# Editing a minibinder against a RimK/LysX family protein

The target was a RimK/LysX family protein from Legionellales, possibly a single domain of it.

Target sequence: MAGVEKKVYGYIEKVRVSDAGILLTAKLDTGAKSASLDATDIREVEEDGIPYLLFRVLDGNGGSVELKQKYIGNVRIKMRTEKSKSNKKRLAERLVVMMPIQVGEEKRDIRVNLTNREHFLYPLLLGREAIEAFDGIVDPKLAFTIDVGQIISAPEQRKIEAG

Starting binder, a 71-residue minibinder: QDEAEYYAQNPDGDEGLEEVEVNPVDAMSLEELDAFIAEHGPKEVAKYPFNEKSLLGRMQRKRLEAALAAQ

Here is the predicted structure of the unmutated complex.
């Protein structure tokens, strides 16, 4: 049976988002369906009959960058951060953009929902839909397998540690 | 401890795990809505609720109204 060649990724990788190529750390999470991006200052704007979202993302250097992406839908997300006998108050509505994402040499347009949260962990989560779009397989023993150019310094081991 | 083991306990990594589909129109872009109207006709699509609290939902409603008026 003919198959698509699969690419093996680590459970965390450096990826680039938007046409500006903003470098972010992404968790590749097969336990999640959709991709999600930590964003602040989310605003709806319309330009020439096209809906956009304007929002800010952290750039990993203590600063932030404003992005503008096409507003393509809304989703309701069921949260499971703790046990609950009812899911009625655990639904969150999030806005969805179409985001150009590059993982290694592969580029895809990915549906990404935005969440306004204060974190220092992973700003980008790539769920099953994104992993499938990249024809990916996740190896939980691997991290930062993709060469994204010159690293800040040698060696490039401690990839997960926050600076 | 391996940092990978540390992040396996990610306190905020669980959010966004499952989508709940309630109204398919909510998940559509304007382009997808246009195709949906062309496939099913504007009168059938008009039976769906539109989320007019959002910019996208208000624009979806305008697209449907224009299609209804063009009949």
């Amino acid at each position: 049976m003919a198959g698509v060649e699969k690419k093996v990724y680590g459970y965390i990788e450096k990826v680039r988002v938007s046409d500006a190529g903003i470098l972010l750390t992404a968790k590749l999470d097969t336990g999640a369906k959709s991709a999600s991006l930590d964003a602040t200052d989310i605003r709806e704007v319309e330009e020439d009959g096209i809906p956009y979202l304007l929002f800010r993302v952290l750039d990993g250097n203590g600063g932030s960058v404003e992005l503008k992406q096409k507003y393509i839908g809304n989703v309701r997300i069921k949260m499971r951060t703790e046990k609950s006998k009812s899911n009625k108050k655990r639904l969150a509505e999030r806005l969805v953009v179409m985001m150009p994402i590059q993982v290694g040499e592969e580029k895809r347009d990915i549906r990404v929902n935005l969440t306004n949260r204060e974190h220092f962990l992973y700003p980008l989560l790539l769920g099953r839909e994104a992993i499938e779009a990249f024809d990916g397989i996740v190896d939980p023993k691997l991290a930062f397998t993709i060469d994204v150019g010159q690293i800040i310094s040698a060696p490039e081991q401690r990839k997960i540690e926050a600076g | 401890q391996d940092e990978a083991e540390y992040y396996a306990q990610n306190p905020d990594g669980d959010e966004g795990l499952e989508e709940v589909e309630v109204n398919p129109v909510d998940a559509m872009s304007l382009e997808e809505l246009d195709a949906f109207i062309a496939e099913h006709g504007p009168k059938e699509v008009a039976k769906y609720p539109f989320n007019e609290k959002s910019l996208l939902g208000r624009m979806q409603r305008k697209r449907l109204e224009a299609a209804l008026a063009a009949q």

The site on the target included a strand running from Ile72 to Met79, a patch formed by Glu44, Val45, Glu46 and Pro51, and a loop carrying Lys33 and Ser34. All structures and effects described here are a structural model's predictions, unverified by experiment. Each candidate was built on the best design so far, called the template, and compared with it.

## 1. Candidate E15R

Binder loop residue Glu15 formed a salt bridge with target Arg117. In the E15R variant, predicted recognition of the target was about equal to the template's. Arg15 found no steady partner, while binder Glu18 gained a salt bridge with target Arg80. The original bridge appeared dispensable, and the template was kept.

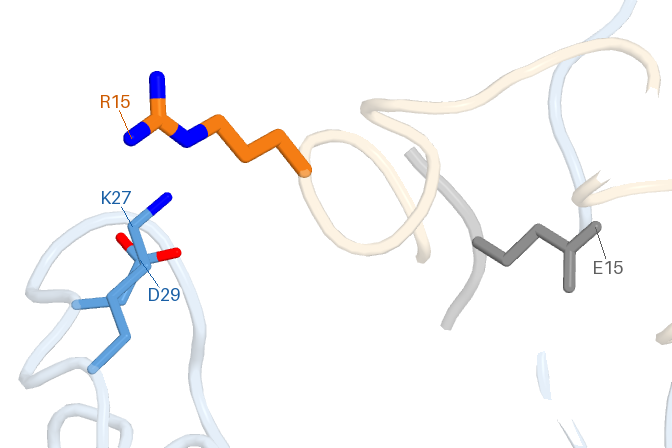
E15R near target Lys27 and Asp29, with the old binder laid onto the new pose, the old side chain gray, the new one orange and target residues blue. The close-ups each come from a single predicted structure, whose polar contacts are dashed; the discussion ignores those that don't recur across predictions.

## 2. Candidate E19F, E32R

Binder loop residue Glu19 hydrogen-bonded to target Ser34, lay against Lys33, Ser34 and Val75, and sat near the like-charged Glu129. Binder Glu32, in helix 2, grazed target Arg111. Owing to E19F and E32R, the modelled complex weakened greatly. Phe19 touched target Ser34, Val75 and Ile77 but could not make the hydrogen bond, and Arg32 had no lasting contact. Losing that bond may have mattered, though neither edit was isolated.

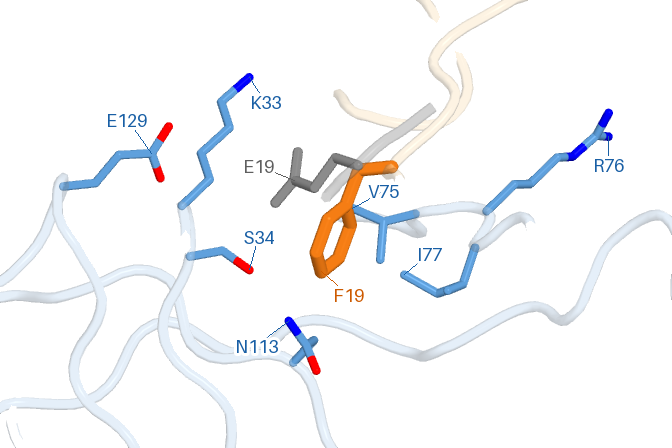
E19F with target Lys33, Ser34, Val75, Ile77 and neighbors.

## 3. Candidate N51Y, L55Y

Binder loop residue Asn51 hydrogen-bonded to target Glu93. Binder Leu55, in helix 4, rested on target Glu44, Val45, Glu46 and Pro51, with a backbone hydrogen bond to Glu44. The N51Y, L55Y variant lost much of its predicted affinity. It could not be placed reliably on the target, so its contacts were unknown. Either tyrosine may have been too bulky.

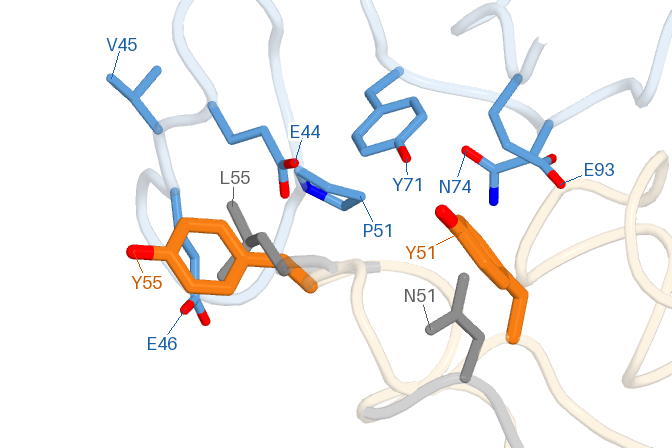
L55Y and N51Y with target Glu44, Val45, Glu46, Pro51 and Glu93.

## 4. Candidate G16W, S29W

In the binder's long loop, Gly16 brushed target Ala32, while Ser29 lay against target Ile72 and shared a backbone hydrogen bond with it. The G16W, S29W variant was compared with the template, and its predicted binding was judged far worse. No dependable pose emerged. Replacing two small residues with tryptophans plausibly crowded the interface or distorted the loop.

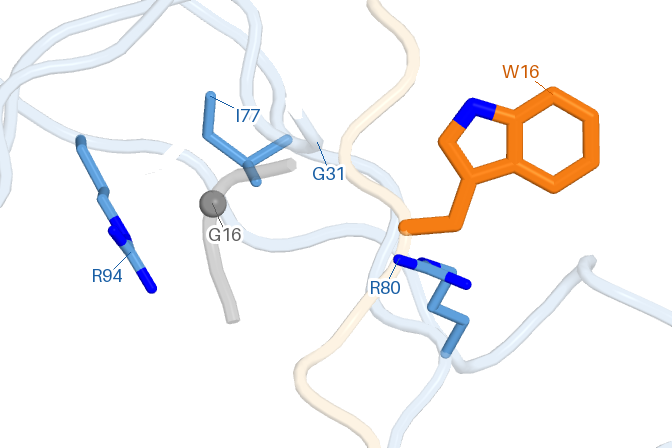
G16W near target Gly31, Ile77, Arg80 and Arg94, with the variant laid onto the earlier pose.

## 5. Candidate L17F, L55V

Binder loop residue Leu17 paired its backbone with target Lys33 and touched Arg80, while binder Leu55 covered the target's Glu44 to Pro51 patch. In the L17F, L55V variant, predicted recognition was far poorer than in the template. Its placement was uncertain. The shorter, beta-branched valine may have fitted the patch badly, but the phenylalanine could also have been responsible.

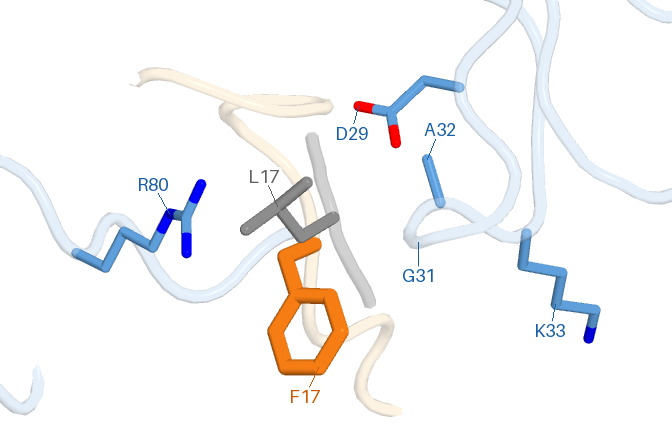
L17F with target Asp29, Gly31, Ala32, Lys33 and Arg80.

## 6. Candidate E3G

Binder Glu3, in helix 1, had no steady target contact. Owing to E3G, the modelled complex weakened. Gly3 made no contact either, but the pose shifted and binder Glu19 no longer lay against target Lys33 and Ser34. Glycine favors helices poorly, so an indirect effect through helix 1 was possible.

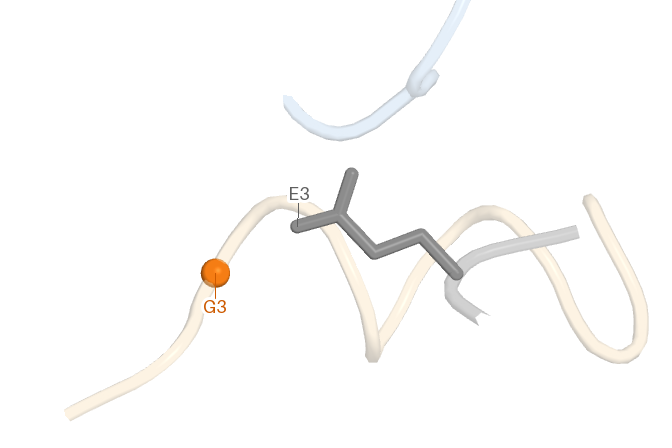
E3G with the old binder laid onto the new pose and no target residue close enough to draw.

## 7. Candidate D12G, V22I

Binder loop residue Asp12 had no regular partner, and binder Val22 leaned on target Arg76. The D12G, V22I variant roughly kept its predicted affinity. Gly12 remained free and Ile22 touched the same arginine, so the extra methyl group apparently added little. The template was retained.

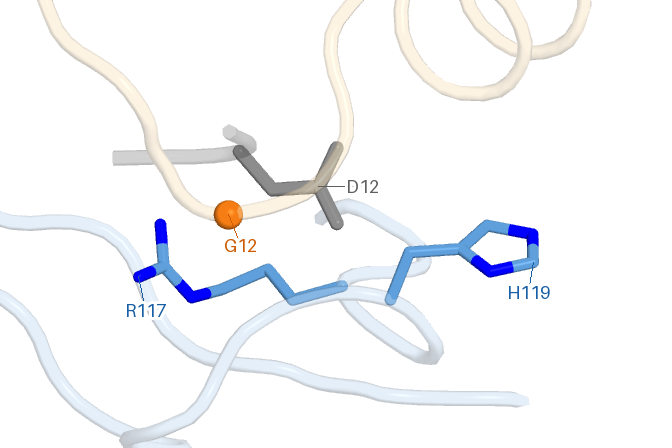
D12G near target Arg117 and His119.

## 8. Candidate D26F, K62E

Binder loop residue Asp26 shared a backbone hydrogen bond with target Asn74, whereas binder Lys62, in helix 4, made no steady contact. Set against the template, the D26F, K62E variant was judged equivalent in predicted binding. Phe26 kept the backbone bond, added another hydrogen bond to Asn74 and spread over target Asn74, Val75, Arg76 and Glu93. Glu62 stayed free. There was evidently room for a ring, but covering this largely polar surface brought no net gain, and the edits were not adopted.

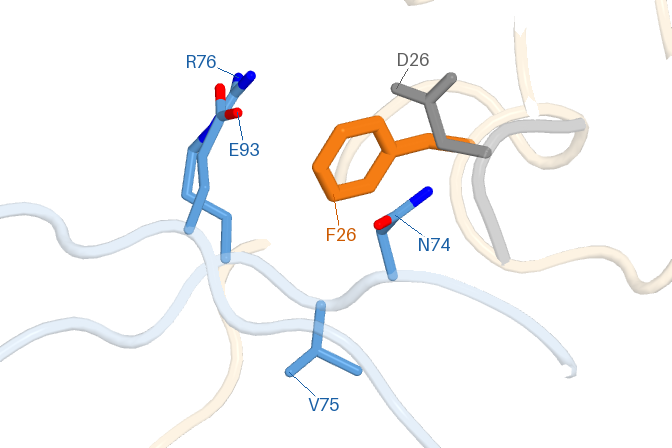
D26F with target Asn74, Val75, Arg76 and Glu93.

## 9. Candidate L55N

Binder Leu55 sat on target Val45, Pro51 and the flanking Glu44 and Glu46. In the L55N variant, predicted recognition was far poorer than in the template. No reliable pose was found, and here a single edit was responsible. Asparagine is close to leucine in size but polar, suggesting a need for nonpolar contact. Together with the tyrosine and valine candidates, this hinted that leucine's shape mattered too.

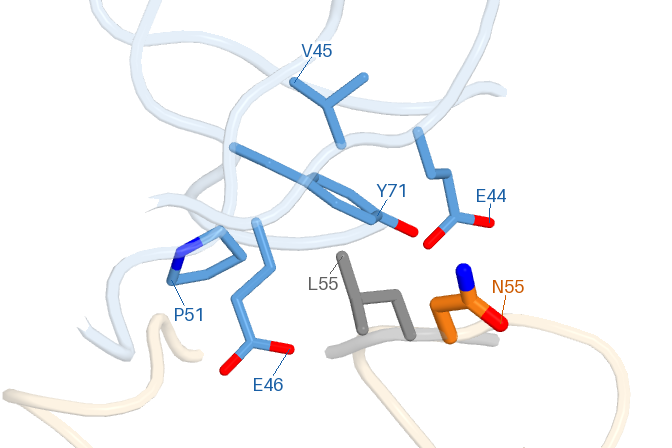
L55N with target Glu44, Val45, Glu46, Pro51 and Tyr71.

## 10. Candidate V20E, V22A

Binder Val20 paired its backbone with target Arg76 and touched Lys78 and Leu91, while binder Val22 rested on Arg76. With V20E and V22A, the modelled complex stayed about as strong as before. Glu20 lay against target Arg76 without a salt bridge or the backbone bond, and Ala22 lost steady contact. Binder Asp26 gained a hydrogen bond to target Asn74, perhaps compensating. The template stood.

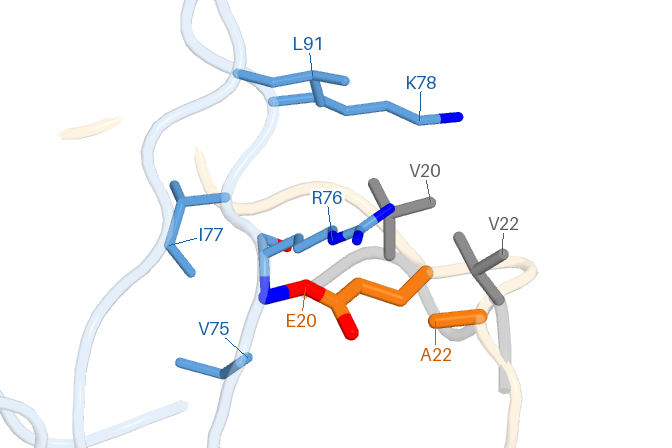
V20E and V22A with target Val75, Arg76, Ile77, Lys78 and Leu91.

## 11. Candidate E15D, V22D

Binder Glu15 was paired with target Arg117, and binder Val22 made only a packing contact with target Arg76. The E15D, V22D variant gained predicted affinity and became the template. Asp22 formed a salt bridge with Arg76, and binder Glu21 gained one with target Lys33. Asp15 lost its bridge and sat near the like-charged target Asp29. Asp22 was therefore the likelier contributor, supplying a charge that isoleucine and alanine had lacked, although it was never tested alone.

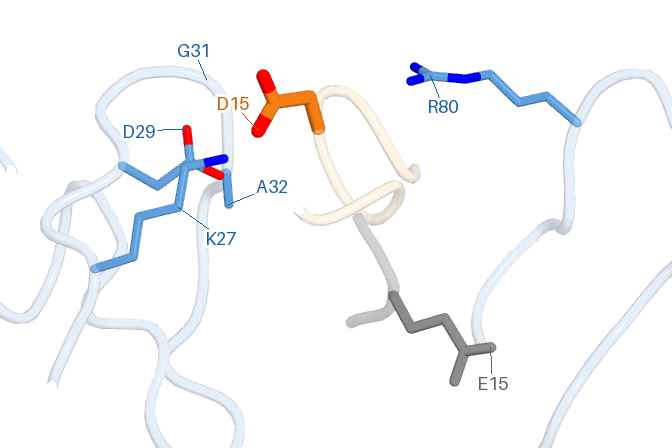
E15D near target Lys27, Asp29 and Arg80, with the old binder laid onto the new pose.

## 12. Candidate A4E

Binder Ala4, in helix 1, only skimmed target Tyr11. The A4E variant was weighed against the new template, and its predicted binding was judged equivalent. Glu4 had no steady contact, consistent with a peripheral position. The edit was not carried forward.

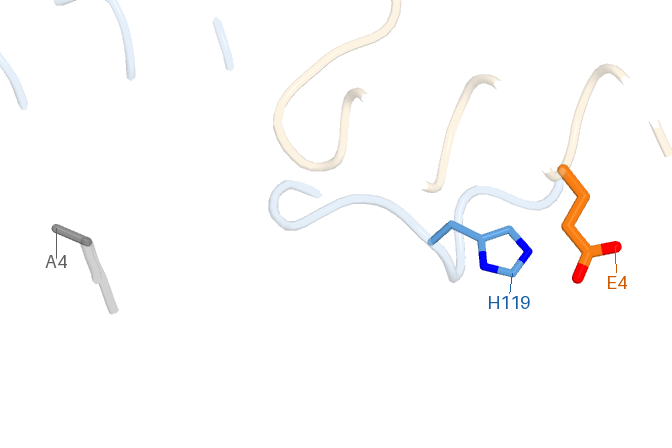
A4E near target His119, with the old binder laid onto the new pose.

## 13. Candidate E19N, S29H

In this template, binder Glu19 formed a salt bridge with target Lys33, hydrogen-bonded to Ser34 and touched Val75 and Ile77. Binder Ser29 was still paired with target Ile72. In the E19N, S29H variant, predicted recognition was far poorer. His29 preserved the contacts with Ile72, whereas Asn19 retained only Val75. This pointed to the loss of glutamate's charge and reach, without excluding a cost from histidine.

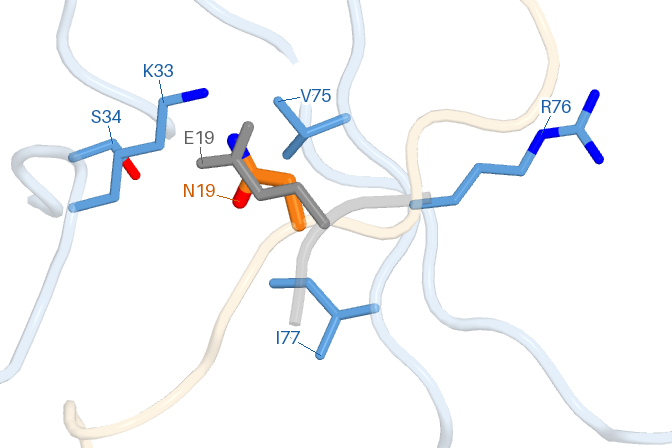
E19N with target Lys33, Ser34, Val75, Arg76 and Ile77.

## 14. Candidate E3L, R63Y

Binder Glu3 had no steady partner, and binder Arg63, in helix 4, grazed target Gly49. With E3L and R63Y, the modelled complex held about as well as before. Leu3 stayed free and Tyr63 likewise grazed Gly49. Leucine suits helices, so its tolerance fitted the idea that glycine had disturbed helix 1. The template was unchanged.

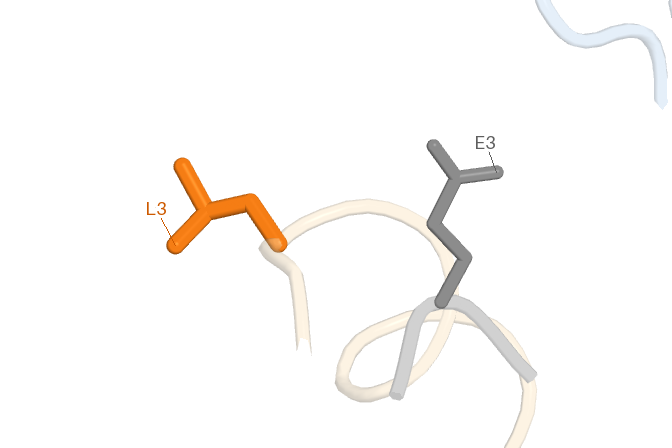
E3L with the old binder laid onto the new pose and no target residue within drawing range.

## 15. Candidate E19K, E32S

Binder Glu19 engaged target Lys33, Ser34, Val75 and Ile77, while binder Glu32 lightly touched target Ile72 and Arg111. The E19K, E32S variant lost much of its predicted affinity. The pose shifted, leaving Lys19 against target Leu91 and Ser32 without steady contact. Binder Glu18 lost its salt bridge and backbone bond with target Lys78, and binder Val20 its backbone bond with Arg76. Repulsion from target Lys33 may have displaced the loop. Every replacement of Glu19 had fared badly, though always alongside a second edit.

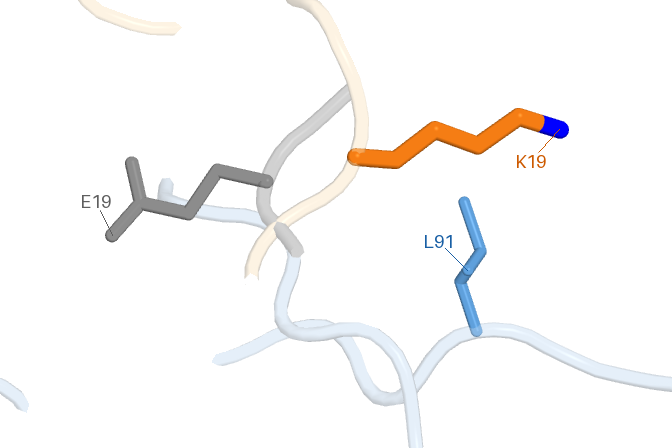
E19K with target Leu91, the old binder laid onto the new pose.

## 16. Candidate D26E

Binder Asp26 was held only by its backbone hydrogen bond with target Asn74. The D26E variant was compared with the template, and its predicted binding was judged better, so it became the template. Glu26 kept that bond and reached target Arg76, lying against it, hydrogen-bonding to its backbone and forming a salt bridge. One extra methylene apparently brought the carboxylate within range, offering a charge pairing that phenylalanine could not.

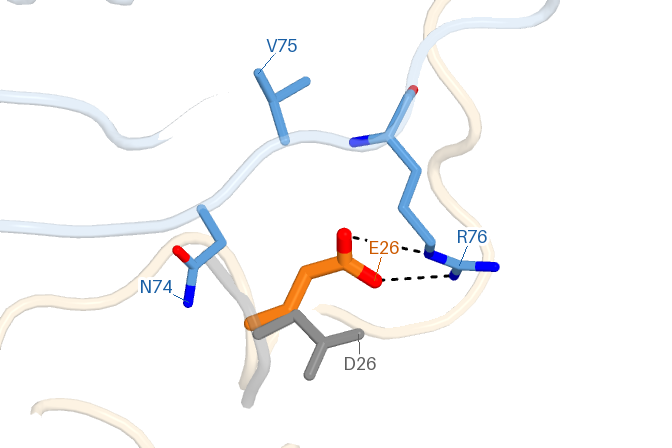
D26E with target Asn74, Val75 and Arg76.

## What the predictions favored

The best design carried E15D, V22D and D26E. Its predicted binding was far better than that of the starting binder, and its interface was modelled with confidence.

Final sequence: QDEAEYYAQNPDGDDGLEEVEDNPVEAMSLEELDAFIAEHGPKEVAKYPFNEKSLLGRMQRKRLEAALAAQ

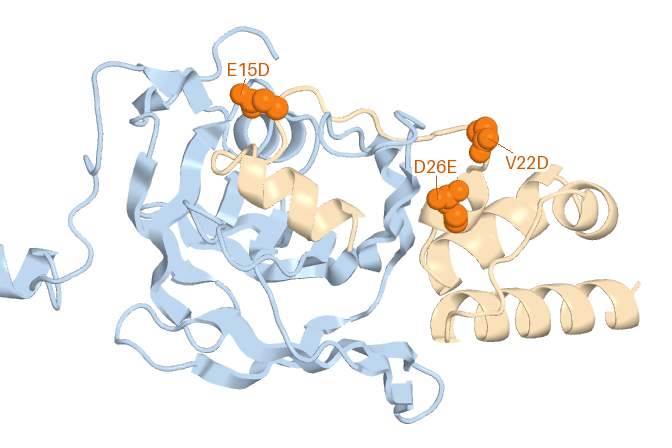
The final complex, with the target pale blue, the binder pale orange and side chains differing from the start as orange spheres.

The predictions favored an acidic loop laid along the target's strand, with backbone hydrogen bonds from binder positions 18, 20, 26 and 29 to target Lys78, Arg76, Asn74 and Ile72. Binder Asp22 and Glu26 both paired with target Arg76, binder Glu18 with target Lys78, and binder Glu21 with target Lys33. Position 19 appeared to need glutamate, which hydrogen-bonded to target Ser34. Acidity alone did not suffice, since glutamate at 4 or 20 formed no salt bridge and came with no gain.

A second anchor was nonpolar. Binder Leu55, supported by Leu30 and Met59, covered the patch around target Pro51, and binder Leu56 lay along target Tyr71 to Gly73.

The predictions argued against asparagine at binder position 55 and glycine at 3. Less certainly, because those edits came in pairs, they disfavored other replacements of Leu55 or Glu19 and aromatic side chains at 16, 17, 29 and 51. Edits at 4, 12, 15, 62 and 63 were tolerated, with no sign of a benefit of their own.